Side-chain recognition between a nanobody and QueH

A binder at this site on epoxyqueuosine reductase QueH, from the Cyanobacteriota/Melainabacteria group, faced a largely helical surface on which methionine, leucine and valine lay among acidic, basic and polar groups. The chemical problem was to cover the nonpolar side chains while compensating their polar neighbours for any water displaced.

Target sequence: MRKILLHTCCAPCTTYVNKWLVENKFEVKFFFYNPNIQPKEEYKRRLITMEHYARTLGDEIICESRDILTTPGDCENCYRTRLKKTANFAKQSDFNCFTTTLLISPYQKHDLLKRVGEEIASEIGIEFYYQDFRVGYRESRQMAREMKLYMQKYCGCGIELELRGKKTYAKIN

Starting nanobody (VHH): QLQLVESGGGLVQAGGSMRLSCAASRNIKNIVMGWHRQAPGKQRELVAKIWVSYAKAADSVKGRFTISRDNTKNTVYLQMNSLKVEDTAVYYCAAFVVGEYQTYWGQGTQVTVSS

The predicted pose of the binder on its target:
């Protein structure tokens, strides 16, 4: 059974990806490292939900503090920052490979994410397990609703939050 | 509301086997389900849990007890083999809804293992 480190961005995205990996005979451990998430309240809410998800299943979650800030809108740097930390931890802790729940999102730059993961894998010397999880996006939303998980309303980066604020303010005025 | 109804308990000789069933009032496909037990004078303890196809049993019953489910019947099972007198307890079905931070319990079913 292969041991995989799963970078997790939120609990809803984790549901389907975790299910798929377990069904495909992986031993899964969660890695929560998301310095991109703003505001601080959103970060805490995602972290708490993910911790409770892991605890309820009896699974291990590794949570890394936000040691740097990412630039909103620089998706390549954001992916690289998160996946490099994940890959390094996986290499040092005797994991066979790593992957990410970001691969489930139809709103992420999927091809860029795949390329960044493969580059990091080559640089660090550990396998990036690529699977196109987007086919499971709708199922992940259904799973999250049934489990009553916090359903985030945006990708987590400050750029999207700022744009929503401007639209709402303009309508009021 | 999620309602849980256990069945299948009773008296069994040590070394024997028994299967408990738990019928749920609604779809449990993606809900964490489990079995707990409470022996006389002791606190309720986890026996086994299942999420989707991911099943775990407590160390005290590992290798003897198996949790499974049938989503078409909204039913969770506990297969208990090689029963011991110390397995005597009231067995409760549980549903844990992660985002509600609460557990739904059945009424319990008595399992008595005689020597």
């Amino acid at each position: 059974m292969r041991k995989i480190l799963l970078h997790t961005c939120c609990a809803p995205c984790t549901t389907y990806v975790n299910k798929w990996l377990v069904e495909n005979k992986f031993e899964v451990k969660f890695f929560f490292y998301n310095p991109n998430i703003q505001p601080k309240e959103e970060y805490k809410r995602r972290l708490i939900t993910m911790e409770h998800y892991a605890r309820t299943l009896g699974d291990e979650i590794i949570c890394e503090s936000r040691d740097i800030l990412t630039t909103p809108g620089d998706c390549e740097n954001c992916y690289r920052t998160r996946l490099k930390k994940t890959a390094n931890f996986a290499k040092q802790s005797d994991f066979n490979c790593f992957t990410t729940t970001l691969l489930i999102s139809p709103y992420q730059k999927h091809d860029l994410l795949k390329r960044v993961g493969e580059e990091i894998a080559s640089e660090i010397g550990i396998e990036f397990y690529y699977q196109d999880f987007r086919v499971g996006y709708r199922e992940s939303r259904q799973m999250a609703r049934e489990m009553k998980l916090y359903m985030q309303k945006y990708c987590g980066c400050g750029i999207e939050l700022e744009l929503r604020g401007k639209k709402t303010y303009a309508k009021i005025n | 509301q999620l309602q849980l109804v256990e069945s299948g308990g009773g008296l069994v000789q040590a070394g024997g086997s028994m299967r408990l069933s738990c019928a749920a009032s609604r779809n449990i496909k993606n809900i964490v389900m489990g079995w707990h037990r409470q022996a006389p004078g002791k606190q309720r303890e986890l026996v086994a849990k299942i999420w989707v196809s991911y099943a775990k049993a407590a160390d005290s019953v590992k290798g003897r007890f198996t949790i499974s489910r049938d989503n078409t019947k909204n039913t969770v099972y506990l297969q208990m083999n090689s029963l011991k007198v110390e397995d005597t307890a009231v067995y409760y079905c549980a549903a844990f809804v992660v985002g509600e931070y609460q557990t739904y319990w059945g009424q319990g079913t008595q399992v008595t293992v005689s020597s």

All structures and changes in binding were predicted by computation, and none was checked by measurement. Residues were numbered sequentially along each chain, without an antibody numbering scheme. Every swap was made in the nanobody, and each trial was compared with the current lead, the best design up to that point.

Trial 1. The swaps were asparagine 30 to tryptophan, tryptophan 51 to serine and tyrosine 54 to aspartate. Asn30 had hydrogen-bonded to target Glu146, and Tyr54 to target Asp59. Trp51, in CDR2, had lain among target Thr15, Asn18, Lys19, Tyr53, Leu57, Met143 and Met147. Predicted affinity fell steeply, and the variant was discarded. No reliable binding pose emerged. Loss of the broad indole ring was a plausible cause, although the swaps could not be separated.

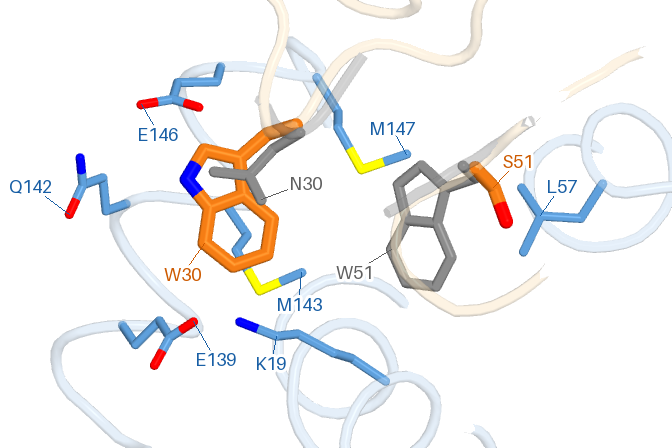
Tryptophan 51 to serine and asparagine 30 to tryptophan are laid onto the earlier pose, with old side chains gray, new ones orange and target residues, including Lys19, Leu57, Met143 and Glu146, blue. Only one of the repeated predictions is pictured each time, with dashes for its possible hydrogen bonds; the text goes by what most predictions agree on, which may be fewer bonds.

Trial 2. Asparagine 30 to aspartate in CDR1 was combined with phenylalanine 96 to leucine and tyrosine 101 to tryptophan in CDR3. Asn30 had touched target Met143 and Glu146, while Phe96 and Tyr101 had met target Thr56 and His52, respectively. The set was expected to reduce affinity greatly and was dropped. Leu96 and Trp101 kept those partners, and Trp101 also reached target Ile48. Asp30, however, replaced the hydrogen bond to Glu146 with a nearby like charge, making repulsion a likely contributor.

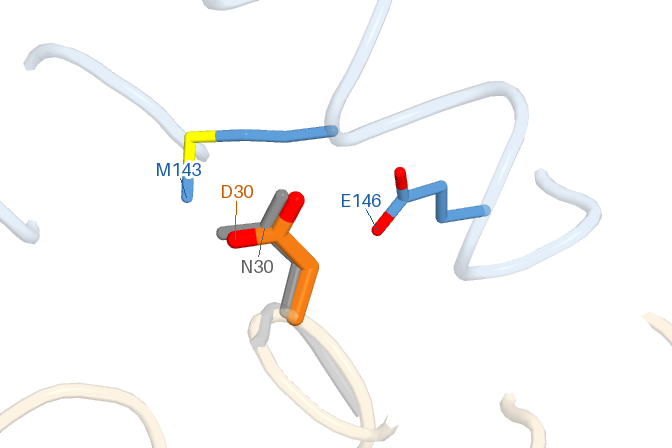
Asparagine 30 to aspartate is shown beside target Met143 and Glu146.

Trial 3. Asparagine 30 to tyrosine and valine 32 to tyrosine enlarged CDR1 where it had met target Met143, Glu146 and Thr56. A large fall in predicted affinity left the current lead in place. Tyr30 hydrogen-bonded to target Glu139, and Tyr32 to the backbone of target Thr56. Binder Lys49 lost its own bond to that backbone, and binder Val98 parted from target Tyr53. The added bulk, perhaps at position 32, may have disturbed established contacts.

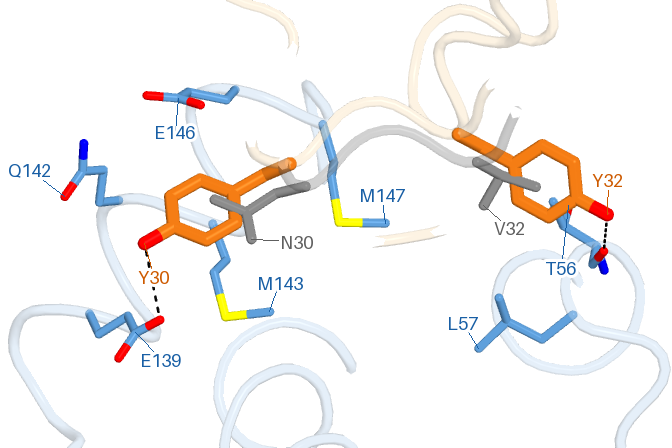
Asparagine 30 to tyrosine and valine 32 to tyrosine appear with target Thr56, Leu57, Glu139 and Glu146.

Trial 4. Lysine 56 to arginine accompanied valine 97 to glutamine and glycine 99 to aspartate. Lys56 had grazed target Gly58, Val97 had rested on target Lys148, and Gly99 had shared a main-chain hydrogen bond with target Met147. Predicted affinity fell sharply, and the swaps were abandoned. The variant could not be placed with confidence. Possibly a side chain at position 99 obstructed the close backbone approach that glycine allowed.

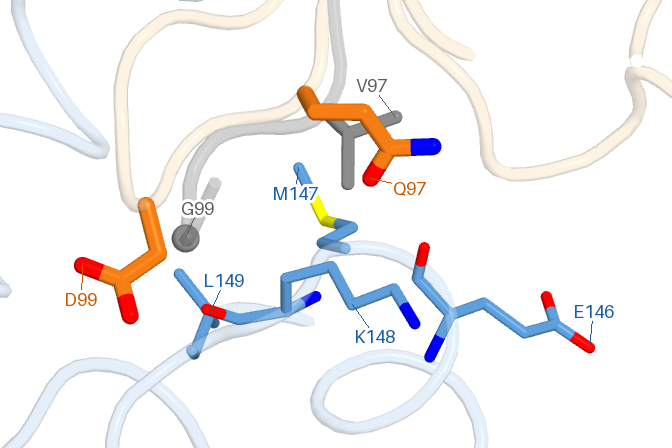
Glycine 99 to aspartate and valine 97 to glutamine are drawn against target Glu146 through Leu149.

Trial 5. Tryptophan 51 to isoleucine altered only the residue spanning target Lys19, Leu57, Met143 and their neighbours. This swap was expected to reduce affinity severely and was rejected. Again there was no dependable pose. Hydrophobicity alone seemed insufficient, probably because a short, branched side chain could not cover the surface reached by the flat indole.

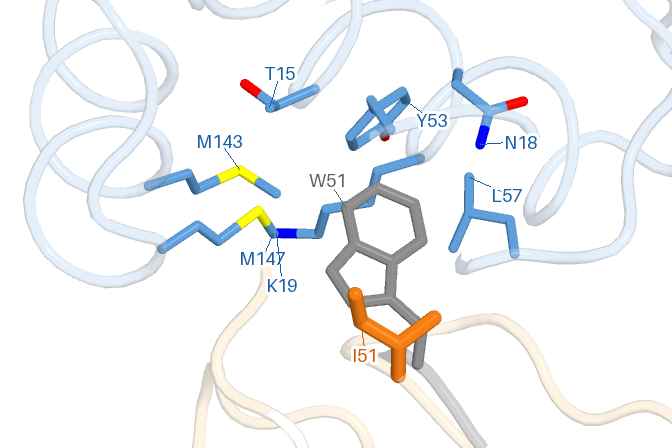
Tryptophan 51 to isoleucine is shown among target Asn18, Lys19, Tyr53, Leu57, Met143 and Met147.

Trial 6. Phenylalanine 96 to isoleucine replaced a ring that had leaned on target Thr56. Predicted affinity was essentially unchanged, so Phe96 stayed. Ile96 still touched Thr56, although binder Val98 lost contact with target Tyr53. Position 96 apparently did not require an aromatic side chain.

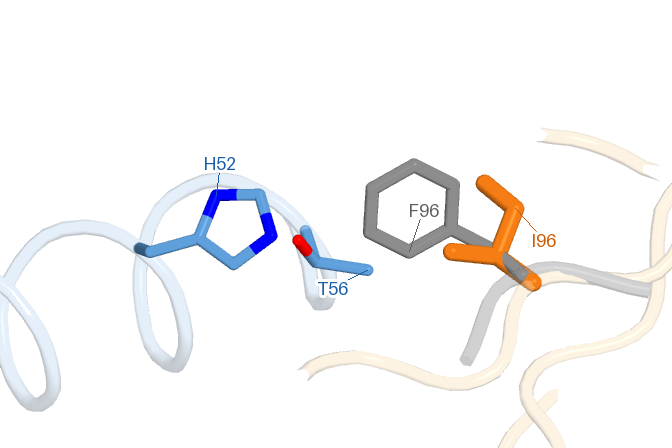
Phenylalanine 96 to isoleucine appears near target His52 and Thr56.

Trial 7. Tyrosine 54 to aspartate was paired with tyrosine 101 to methionine. Tyr54 had contacted target Val22 and Asp59, and Tyr101 had lain against target His52. Predicted affinity held about level, and neither swap was kept. Met101 preserved the histidine contact, whereas Asp54 gave up its packing and hydrogen bond and brought a like charge near Asp59. The contacts did not explain why this was tolerated.

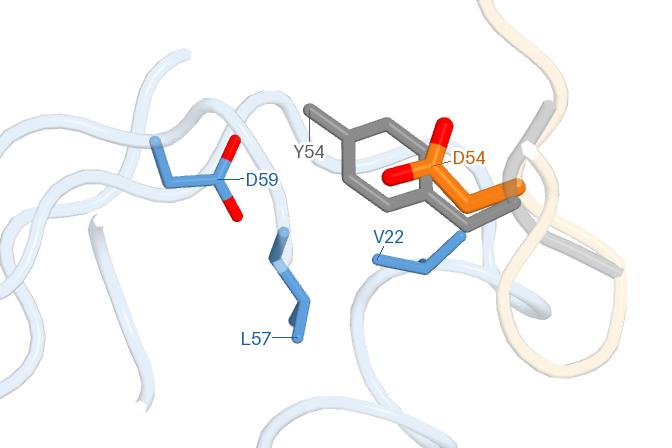
Tyrosine 54 to aspartate is drawn with target Val22, Leu57 and Asp59.

Trial 8. Tyrosine 54 to arginine was tried alone, at the same contact with target Val22 and Asp59. Predicted affinity rose, and the variant became the current lead. Arg54 still lay against Val22 and now formed a salt bridge with Asp59, while binder Trp51 lost touch with target Thr15. Arginine probably suited this spot by offering methylene groups to the valine and a positive tip to the carboxylate.

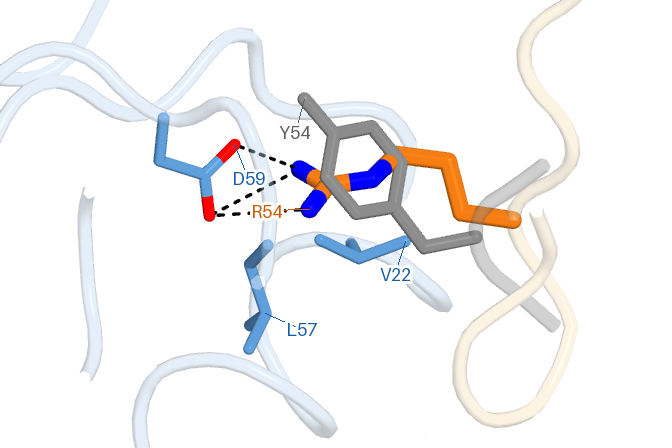
Tyrosine 54 to arginine is drawn with target Val22, Leu57 and Asp59.

Trial 9. Lysine 49 to asparagine and arginine 54 to threonine changed the CDR2 partners of the target's Thr56 backbone and Asp59 side chain. Together they were expected to reduce affinity greatly, and both were discarded. Asn49 maintained the backbone bond and binder Trp51 regained target Thr15, but Thr54 only brushed target Val22. The lost salt bridge and packing probably mattered, though removing the charge at position 49 may also have contributed.

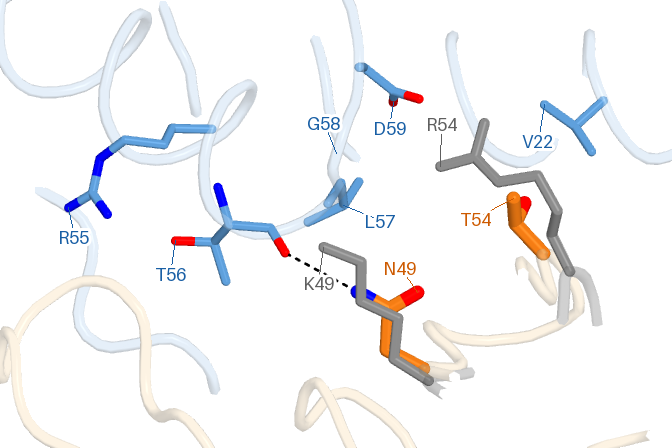
Lysine 49 to asparagine and arginine 54 to threonine appear with target Val22, Thr56 and Asp59.

Trial 10. The swaps were asparagine 30 to tyrosine, lysine 56 to arginine and valine 98 to alanine. In the current lead, Asn30 had bonded to target Glu146, and Lys56 to target Asp59 and the backbone of Leu57 and Gly58. Val98 had touched target His52, Tyr53, Thr56 and Leu149, its backbone bonding to His52. The combination was expected to enhance affinity and was carried forward. Tyr30 spread over target Glu139, Gln142, Met143, Glu146 and Lys19, hydrogen-bonding to Glu139. Arg56 kept the lysine's partners, while Ala98 retained only Tyr53 and Thr56, and binder Trp51 and Phe96 shed some packing. The tyrosine's wider coverage may have helped, but no swap could be credited alone. Its presence here made Tyr32 the likelier problem in trial 3.

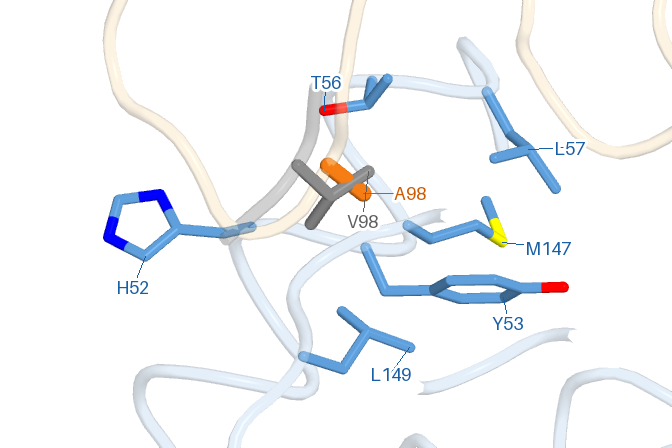
Valine 98 to alanine is shown among target His52, Tyr53, Thr56 and Leu149.

Trial 11. Valine 97 to isoleucine lengthened a side chain that had touched target Met147 and Lys148. There was no clear change in predicted affinity, and the current lead stood. Ile97 met the same residues, suggesting that its extra carbon found little more to cover.

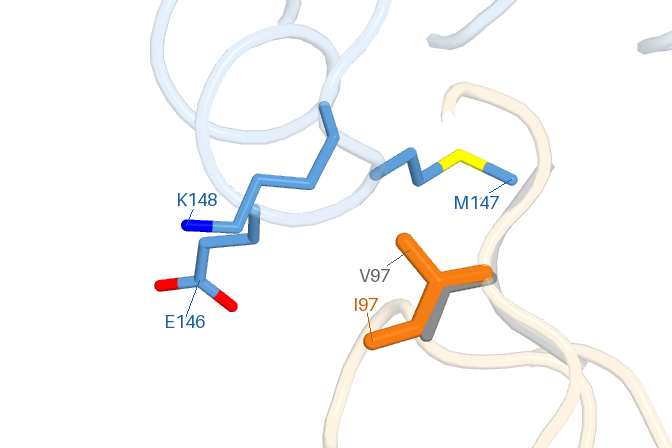
Valine 97 to isoleucine appears beside target Glu146, Met147 and Lys148.

Trial 12. Isoleucine 31 to leucine came with phenylalanine 96 to glutamate and tyrosine 101 to leucine. Ile31 had skimmed target Glu146 and Met147, Phe96 had scarcely reached target Thr56, and Tyr101 had rested on target His52. Predicted affinity stayed much the same, and the swaps were not adopted. Leu31 remained marginal, Glu96 contacted Thr56, and Leu101 met His52. These positions appeared permissive, unless opposing effects had cancelled.

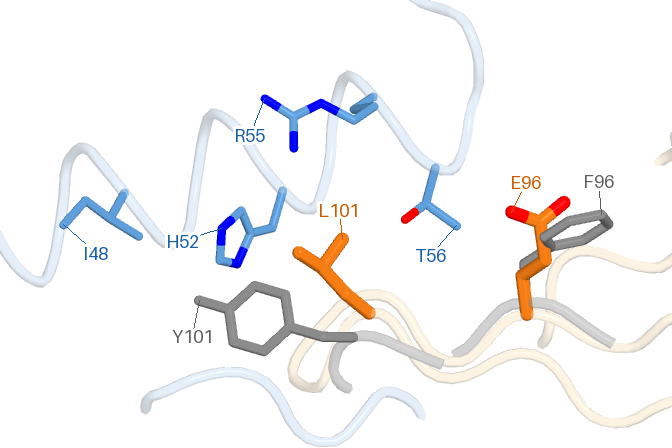
Tyrosine 101 to leucine and phenylalanine 96 to glutamate are drawn with target Ile48, His52, Arg55 and Thr56.

Trial 13. Arginine 54 to asparagine was joined by alanine 98 to serine. Arg54 had engaged the target's Val22, Asp59 and Leu57 backbone, and Ala98 had sat against target Tyr53 and Thr56. Predicted affinity fell far below that of the current lead, which was retained. Asn54 kept only Val22. Ser98 hydrogen-bonded with the target's His52, Thr56 and Tyr53 backbone, and binder Trp51 recovered packing. These gains apparently failed to repay the lost salt bridge, the cost of stripping water from a hydroxyl, or both.

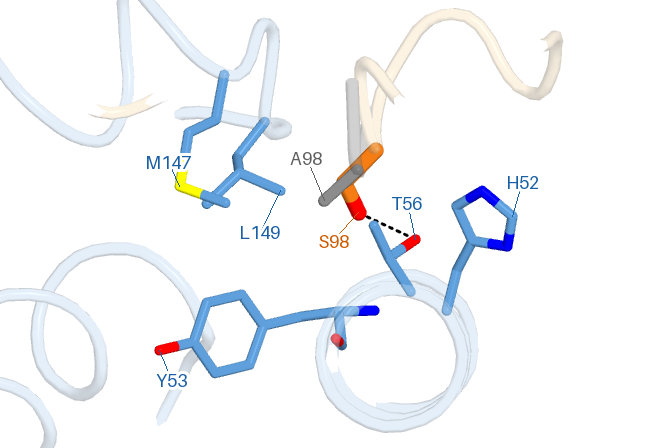
Alanine 98 to serine is shown near target His52, Tyr53 and Thr56.

Trial 14. Arginine 56 to lysine and alanine 98 to valine restored starting residues while leaving Tyr30. Arg56 had bonded to target Leu57, Gly58 and Asp59, and Ala98 had touched target Tyr53 and Thr56. The reversal was expected to reduce affinity and was set aside. Val98 regained target His52 and Leu149, but Lys56 held only the Gly58 backbone. Thus Arg56, Ala98 or both had contributed, perhaps because arginine's broad guanidinium group bridged backbone and carboxylate more readily.

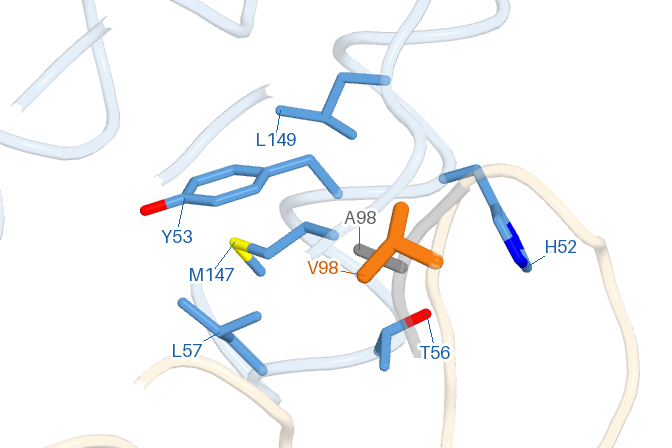
Alanine 98 to valine is shown among target His52, Tyr53, Thr56 and Leu149.

Trial 15. Valine 97 to isoleucine was combined with glutamate 100 to isoleucine. Both old residues had touched target Lys148, and Val97 had also met target Met147. Predicted affinity rose, and both swaps entered the current lead. The isoleucines lay against Lys148, and binder Tyr101 gained contact with target Arg55. Since Ile97 alone had been neutral, the gain pointed to Ile100 or to the pairing. Glu100 had formed no salt bridge with Lys148, so a nonpolar residue may have better matched that lysine's hydrocarbon stem.

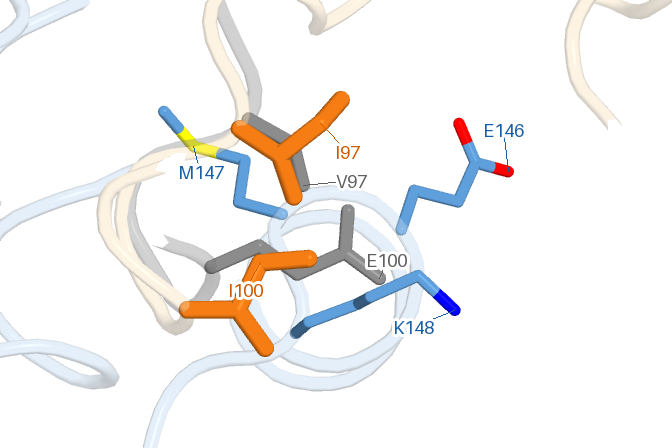
Valine 97 to isoleucine and glutamate 100 to isoleucine appear beside target Glu146, Met147 and Lys148.

The design from trial 15 was the best overall, with a confidently modelled interface and predicted affinity far above that of the start. It had acquired Tyr30, Arg54, Arg56, Ile97, Ala98 and Ile100.

Final nanobody: QLQLVESGGGLVQAGGSMRLSCAASRNIKYIVMGWHRQAPGKQRELVAKIWVSRARAADSVKGRFTISRDNTKNTVYLQMNSLKVEDTAVYYCAAFIAGIYQTYWGQGTQVTVSS

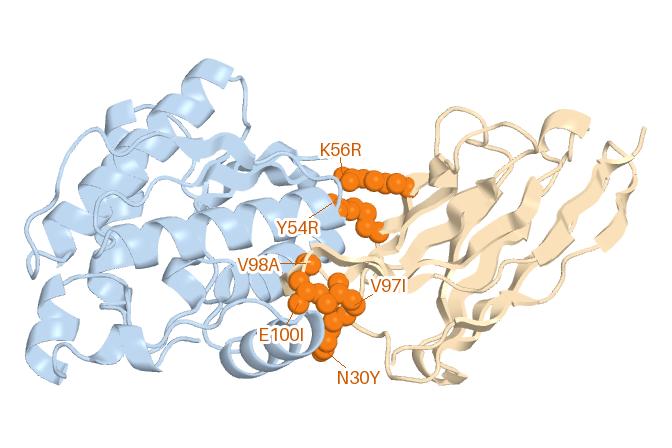
The whole final complex is shown with the target pale blue, the binder pale orange and side chains that differ from the start as orange spheres.

The predictions favored a binder with tryptophan at position 51, spanning target Lys19, Leu57 and Met143, and arginines at 54 and 56, engaging target Asp59 and the adjacent backbone. On evidence from combined swaps, they also favored tyrosine at 30 along the target's Glu139 to Glu146 helix, a small nonpolar residue at 98, and aliphatic side chains at 97 and 100 against target Lys148. Binder Lys49 and Gly99 supplied hydrogen bonds to the target backbone, while positions 96 and 101 accepted several chemistries.

The predictions most clearly disfavored shrinking Trp51. Less directly, they argued against replacing Arg54 with a short neutral residue, placing an acid at 30 beside target Glu146, or adding bulk at 32 or 99. New hydrogen bonds did not raise predicted affinity in the variants that gave up the Arg54 salt bridge or the Lys49 backbone bond.